# Side-chain requirements of a nanobody against a DUF2188 domain protein

The surface covered by the nanobody comprised one face of a helix, neighbouring strands and a proline-rich loop near the C-terminus. It belonged to the DUF2188 domain-containing protein of Azospirillum sp. TSO22-1. Every structure and binding effect described here was computed rather than measured.

Target sequence: MRPVGLPGGDKDGSLRTELAFFVVERSGGWLVRADGFVYGPYASFILALHGAVHEAQAAGDCGFASLVLVQSSGGQPYEAAWTYGRDPYPFADAP

Starting nanobody: DVQLQASGGGSVQAGGSLRLSCVASQNISEDSIVGWYRQVPGSQRERVALIISGSTYYAGSVEGRFTISRDNAKNSIYLQMNNLKPEDSAVYYCRAIQGGIYWGQGTQVTVSS

A model of the two together, with the target as the first chain:
């Protein structure tokens, strides 16, 4: 327990819990999955992506190290499309 | 799958200009997210510019000098680079987010002092 204002406090307790929001395709629609929760279905990839970013921003504002992961053609199956505190928000309105 | 082909790199003196092009193999939707990234050997790929729903975003180091644009009729993404500096030397990659993340293979930009 560290009171507010004490100098030289240990920073280990300031680490943020990571929370990943996955944009996934299911049965011709799109879902967002995070920590056992499911959002959607969404009619399109872009709608799901904007939905995921909205939820990830809210989680980040609550203290999580949140990010949005999507399929990638690169060397990994998923890649971050958006990371809290590093990428723009608002992510623009969904069409 | 979308395939991206980047071109337009080359060697130029400091203060010069280059225009990069990136052509997609199939239609890129109006609401896709497109951008340019760059990488020097030994470093992580860094964001240079993005278009998200018609809004543009730039890294601070290039703002005012670089302009991203897109021409959806030509399935193309562009980066106009003006007043180039030696620190802009890198491999430049285009990226599109449309049902997934897709990367171009990169084009080398070399700026000599």
């Amino acid at each position: 327990m560290r009171p507010v204002g004490l100098p030289g406090g240990d920073k280990d307790g300031s680490l943020r819990t990571e929370l990943a929001f996955f944009v996934v395709e299911r049965s011709g629609g799109w879902l967002v999955r995070a920590d056992g929760f499911v959002y959607g279905p969404y009619a399109s990839f872009i709608l799901a992506l904007h939905g995921a970013v909205h939820e990830a921003q809210a989680a980040g504002d609550c203290g999580f190290a949140s990010l949005v992961l999507v399929q990638s053609s690169g060397g990994q199956p998923y890649e971050a499309a958006w990371t809290y505190g590093r990428d723009p928000y608002p992510f623009a309105d969904a069409p | 799958d979308v395939q991206l082909q980047a071109s337009g790199g080359g060697s130029v003196q400091a203060g010069g200009s280059l225009r990069l092009s990136c052509v997609a193999s199939q239609n890129i939707s109006e609401d896709s997210i497109v951008g340019w990234y760059r990488q020097v050997p030994g470093s992580q790929r860094e964001r240079v510019a993005l278009i998200i729903s018609g809004s543009t975003y730039y890294a601070g180091s290039v703002e005012g000098r670089f302009t991203i644009s897109r021409d959806n009729a030509k399935n193309s993404i562009y980066l106009q680079m003006n007043n180039l500096k030696p620190e802009d030397s890198a491999v430049y990659y285009c990226r599109a987010i449309q049902g997934g993340i897709y990367w171009g293979q990169g084009t080398q930009v070399t700026v000599s002092s």

Residues were numbered sequentially along each chain, not by an antibody scheme. Each mutant was made from, and compared with, the best design so far, termed the current lead.

## 1. Mutant I33Y

Binder I33, in CDR1, rested against target F91. With I33Y in place, predicted binding stayed about level, and the edit was not kept. The tyrosine lay instead against target I46, L49 and H50, apparently trading a loop contact for helix contacts of similar worth.

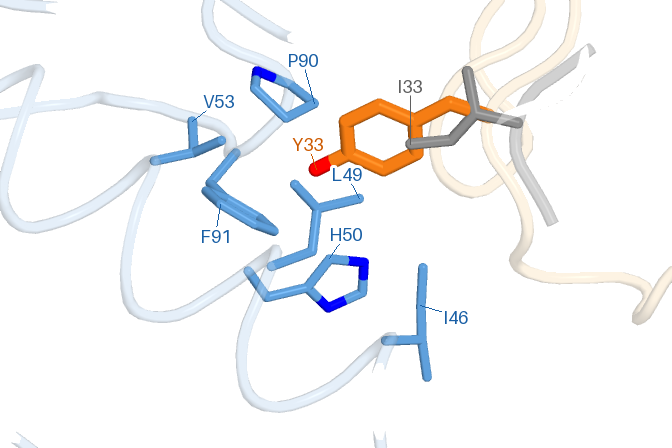
I33Y is shown near target I46, L49, H50 and F91, with the old side chain gray, the new one orange and target residues blue. Dashes in these pictures mark polar contacts in a single prediction; the text counts only contacts that most of the models share.

## 2. Mutant G100D

Binder G100, in CDR3, grazed target F45, V70 and Q71. The G100D mutant, modelled with the target, seemed a far weaker binder. It could not be placed reliably, perhaps because a carboxylate was unwelcome near hydrophobic residues and the target's acidic E79.

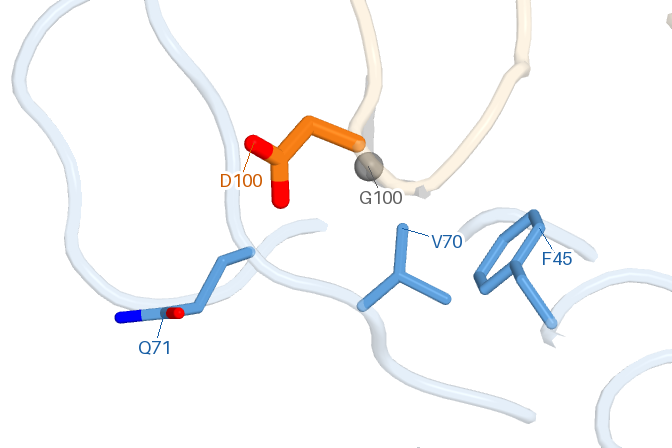
G100D is shown with target F45, V70 and Q71.

## 3. Mutant I33V/Q98D

Binder I33 contacted target F91, while Q98 in CDR3 only brushed target F45. Modified through I33V/Q98D, the binder rose in predicted affinity and became the current lead. Both new residues made the same contacts as the old, leaving the gain unexplained, and neither edit could be credited alone.

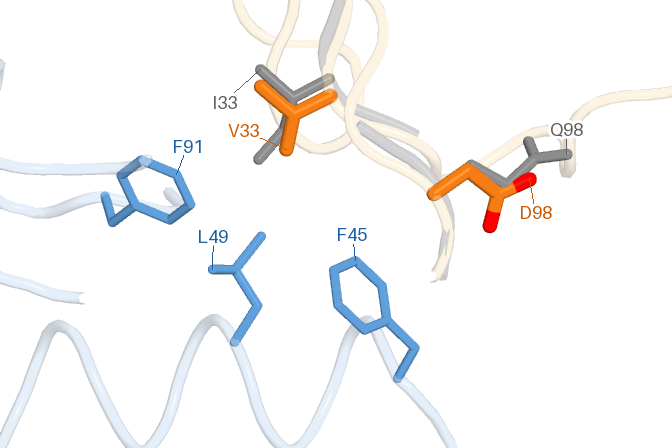
I33V/Q98D is shown with target F45, L49 and F91.

## 4. Mutant I52M

In the current lead, CDR2 residue I52 lay against target F91 and A92. In this binder, I52M boosted computed binding and was carried forward. Methionine reached target V53 and P90, and binder S53 also met P90, although binder V33 left F91. A flexible, unbranched chain may have fitted better between helix and loop.

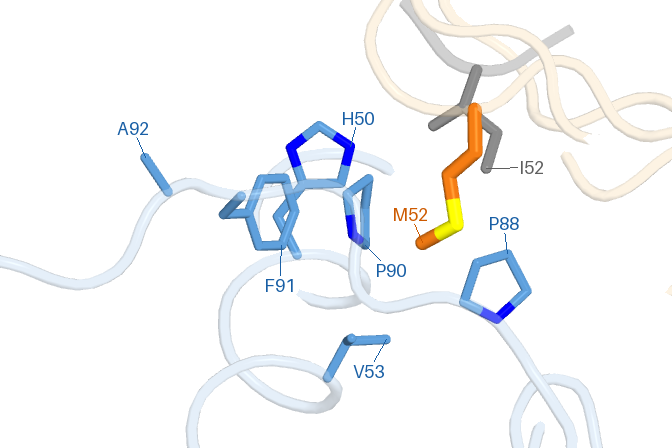
I52M is shown with target V53, P90, F91 and A92.

## 5. Mutant I97Y/D98Y

In CDR3, I97 sat against target F45 and A81, and D98 skimmed target F45 and I46. I97Y/D98Y was expected to weaken binding severely. No dependable complex emerged. Two aromatic rings may have crowded the site, although their effects were not separated.

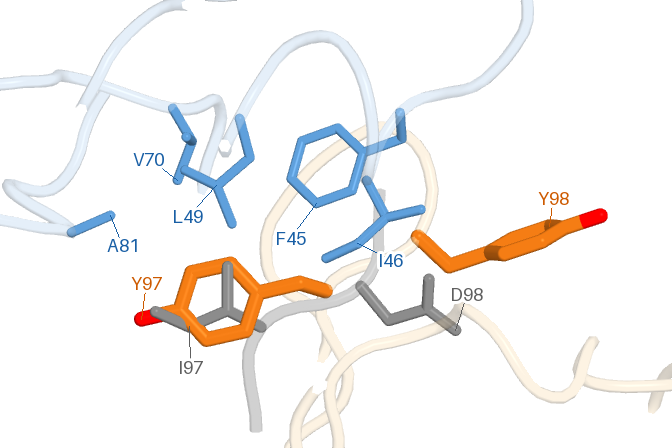
I97Y/D98Y is shown with target F45, I46 and A81.

## 6. Mutant L50H

Binder L50, in CDR2, contacted target P88. L50H fell far short of the current lead in predicted binding. Histidine instead met target F91 and hydrogen-bonded to its backbone. Binder M52 shifted from target V53 and P90 to I46 and H50, and binder R45 replaced R47 in bonding to target R86. The polar ring probably disturbed the seating of the loop.

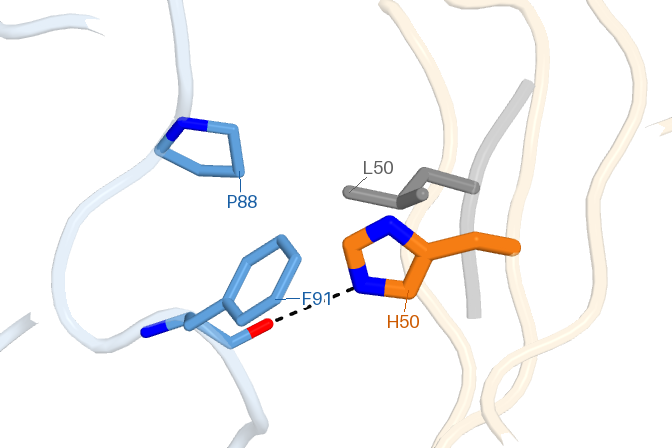
L50H is shown with target P88 and F91.

## 7. Mutant S29L

Binder S29, in CDR1, made glancing contact with target I46. With S29L in place, predicted binding fell. Leucine engaged I46 no further, and the backbone of binder I101 gained a hydrogen bond to target S73, so the contacts did not explain the loss.

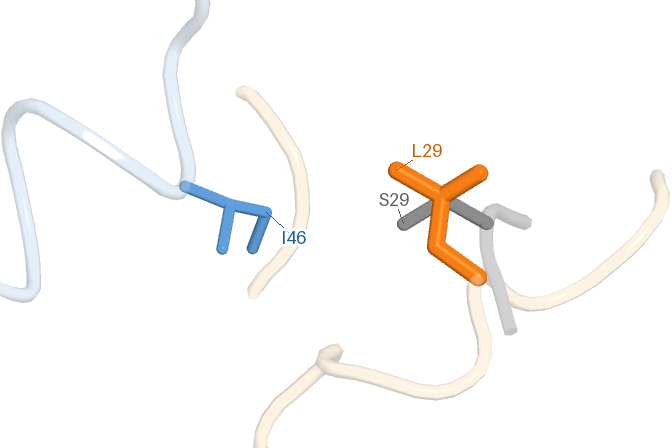
S29L is shown with target I46.

## 8. Mutant G100K

Binder G100 still scarcely reached target F45, V70 and Q71. Modelled in the complex, G100K appeared a stronger binder and became the current lead. Lysine lay along target Q71, S72 and S73, while binder M52 lost target V53. The long chain probably supplied packing that glycine could not. Its charge may also have suited this region better than aspartate's, although no salt bridge appeared.

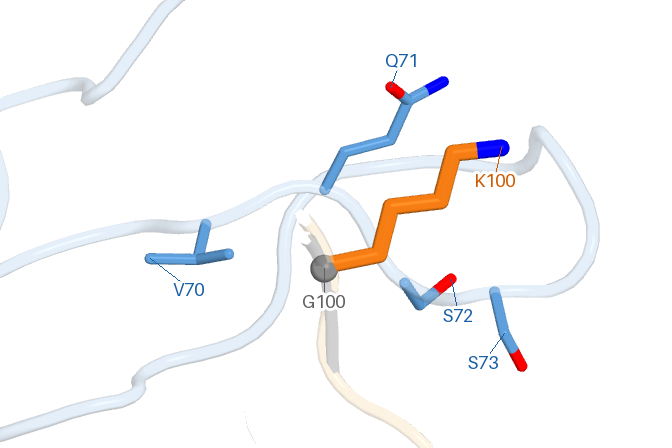
G100K is shown with target Q71, S72 and S73.

## 9. Mutant M52Y/S53Y

Binder M52 and S53 both touched target P90. When CDR2 was modified through M52Y/S53Y, predicted affinity held roughly steady, and the current lead was retained. Both tyrosines contacted target H50 and P90, with Y52 also reaching V53 and Y53 reaching F91. This region seemingly accommodated rings without rewarding them.

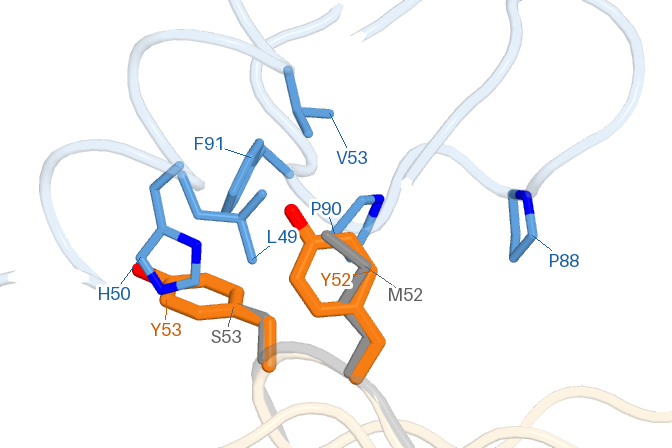
M52Y/S53Y is shown with target H50, V53, P90 and F91.

## 10. Mutant I101T

Binder I101, in CDR3, nestled against target V70, E79 and A81, and its backbone hydrogen-bonded to Q71 and S73. Here, I101T reduced computed binding. Threonine preserved the backbone pairing but lost A81 and one bond to S73, and binder S53 left target P90. Binder R95 gained a salt bridge to target E79 and a hydrogen bond to the A80 backbone, which apparently could not offset the diminished hydrophobic packing.

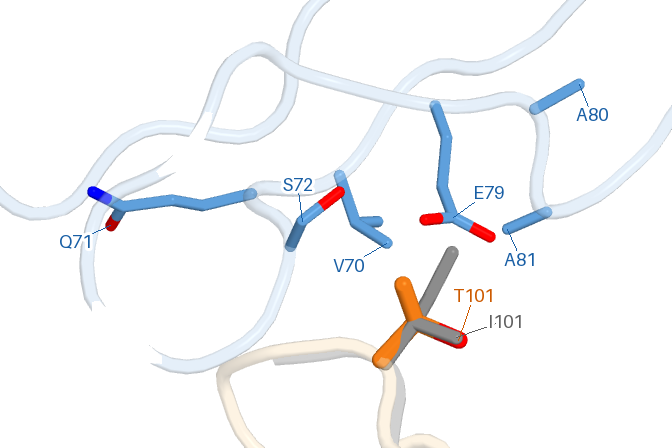
I101T is shown with target V70, Q71, E79 and A81.

## 11. Mutant Y57M

Binder Y57, in CDR2, lay across target P88 and P90. Y57M was expected to weaken binding greatly. Methionine still reached both prolines, but binder L50 lost P88 and binder S53 lost P90. Aromatic rings stack well on proline, and this one probably held the loop against its CDR2 neighbours.

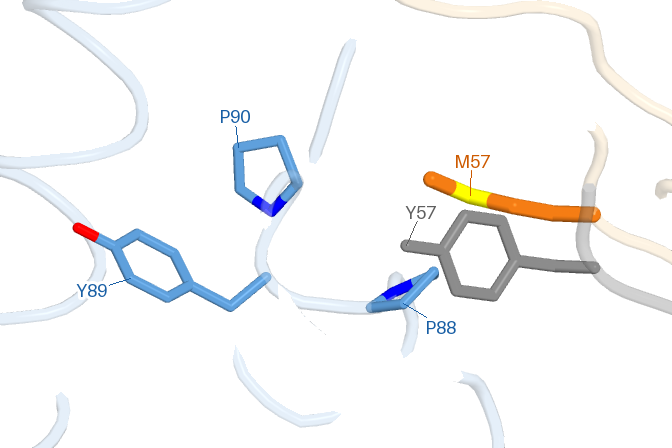
Y57M is shown with target P88, Y89 and P90.

## 12. Mutant I101Y

Binder I101 combined backbone pairing with packing against target V70, E79 and A81. In the predictions, I101Y underperformed the current lead by a wide margin. Its placement was uncertain, but tyrosine was plausibly too large for the space isoleucine had filled.

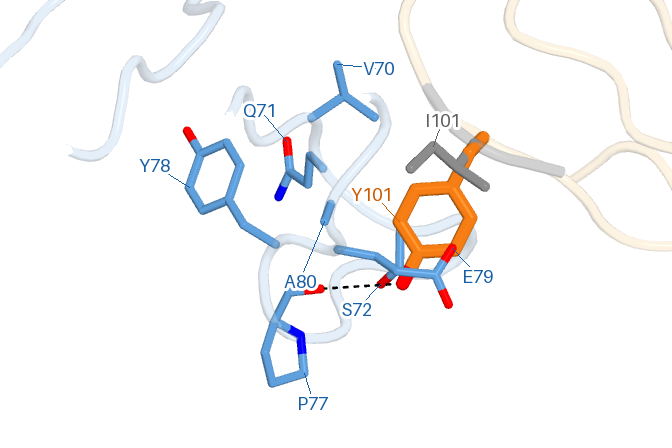
I101Y is shown with target V70, Q71 and E79.

## 13. Mutant S32D

Binder S32, in CDR1, had no persistent contact with the target. With S32D in place, modelled binding fell. Aspartate likewise found no stable partner, so the contacts offered no explanation.

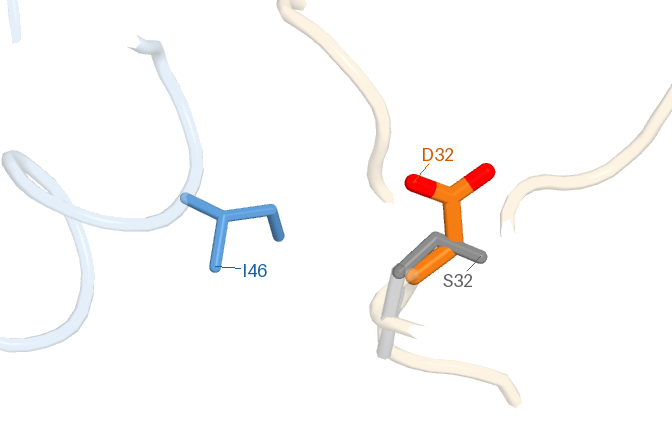
S32D is shown with target I46.

## 14. Mutant I97L

Binder I97 contacted target F45 and A81. The modelled I97L mutant seemed a weaker binder. Leucine retained both partners, while binder R47 gained target P88 and binder S53 lost target P90. Since the two side chains are isomers, their different branching may have altered the fit.

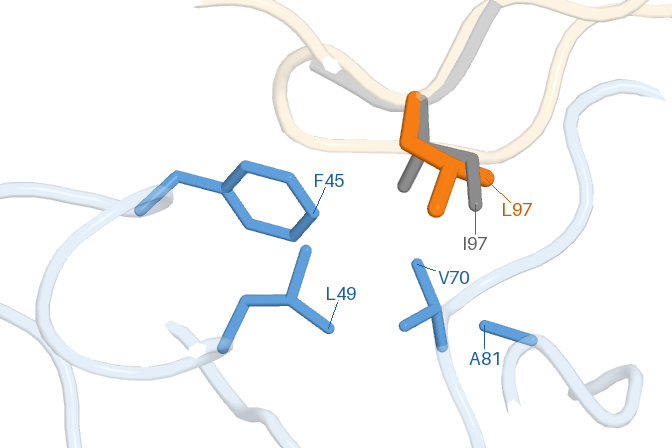
I97L is shown with target F45, L49, V70 and A81.

## 15. Mutant I97F

The current lead still carried I97 against target F45 and A81. Once the binder was modified through I97F, its predicted affinity fell sharply. No trustworthy arrangement was obtained, as with I97Y/D98Y, suggesting that a ring at this position was enough to overfill the site.

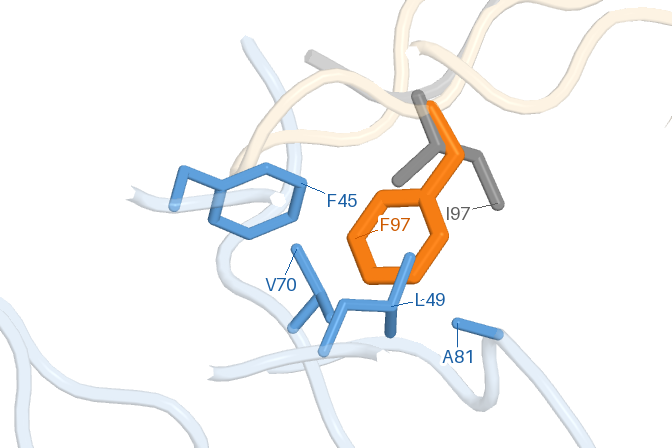
I97F, laid onto the earlier design's pose, is shown with target F45, L49, V70 and A81.

## 16. Mutant Y57R

Binder Y57 spanned target P88 and P90. In this binder, Y57R greatly reduced predicted binding. Arginine kept P88, hydrogen-bonded to the P90 backbone and formed a salt bridge with target D93. Binder L50, M52 and S53 lost their proline contacts, while M52 moved to target F91 and A92 and binder R47 met P88. The new polar bonds apparently could not replace the ring's support of the loop.

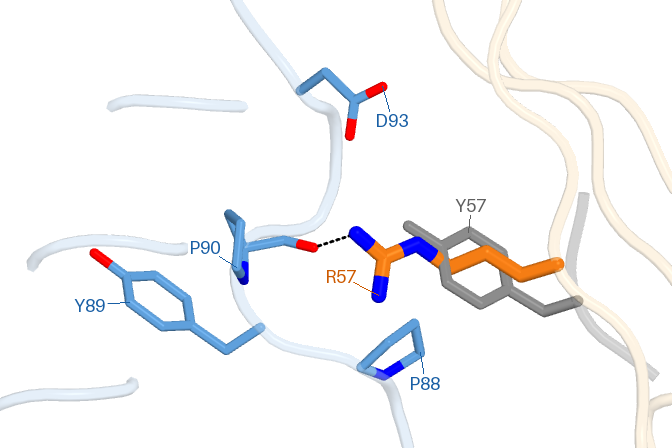
Y57R is shown with target P88, P90 and D93.

## 17. Mutant S29T

In the current lead, S29 made no lasting contact with the target. S29T was expected to leave binding essentially as it was, and was not adopted. Threonine also stayed free of the target, although binder M52 regained target V53. This peripheral position may have tolerated small polar residues better than leucine.

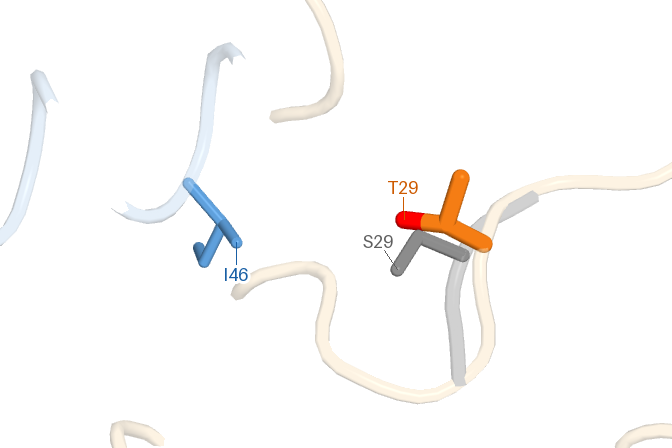
S29T is shown with target I46.

## The resulting design and the target's preferences

The best design carried I33V/I52M/Q98D/G100K and was predicted to bind far better than the starting nanobody.

Final sequence: DVQLQASGGGSVQAGGSLRLSCVASQNISEDSVVGWYRQVPGSQRERVALIMSGSTYYAGSVEGRFTISRDNAKNSIYLQMNNLKPEDSAVYYCRAIDGKIYWGQGTQVTVSS

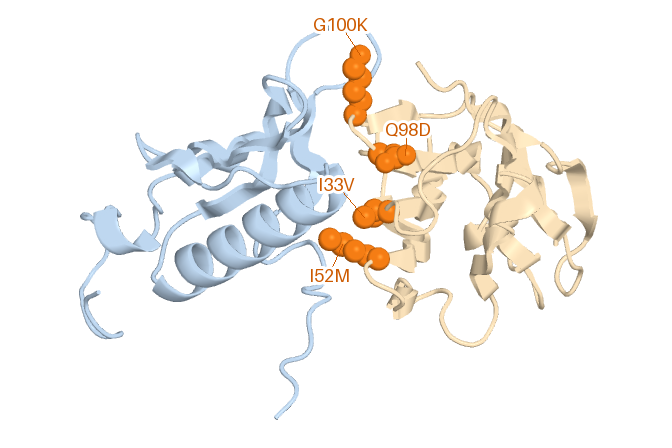
The final complex is shown with the target pale blue, the binder pale orange and the side chains that differ from the start as orange spheres.

The predictions favored a binder with two anchors. In CDR3, they favored isoleucine at 97, against target F45 and A81, and at 101, against target V70, E79 and A81, with backbone pairing to Q71 and S73. Lysine at 100 extended this patch. In CDR2, they favored aliphatic L50, aromatic Y57 and flexible M52 around target P88 and P90. Framework contacts from binder R47 to target R86 and D87, and from binder W103 to target E79, were present in both the starting and final designs but went untested.

The predictions most strongly disfavored rings at binder positions 97 and 101, aspartate at 100, histidine at 50, and methionine or arginine at 57. I97L, I101T, S29L and S32D carried smaller penalties, while tyrosines at 33, or at 52 and 53 together, brought no advantage. Overall, predicted binding favored closely fitting nonpolar side chains at both anchors, and new salt bridges did not compensate for disturbing them.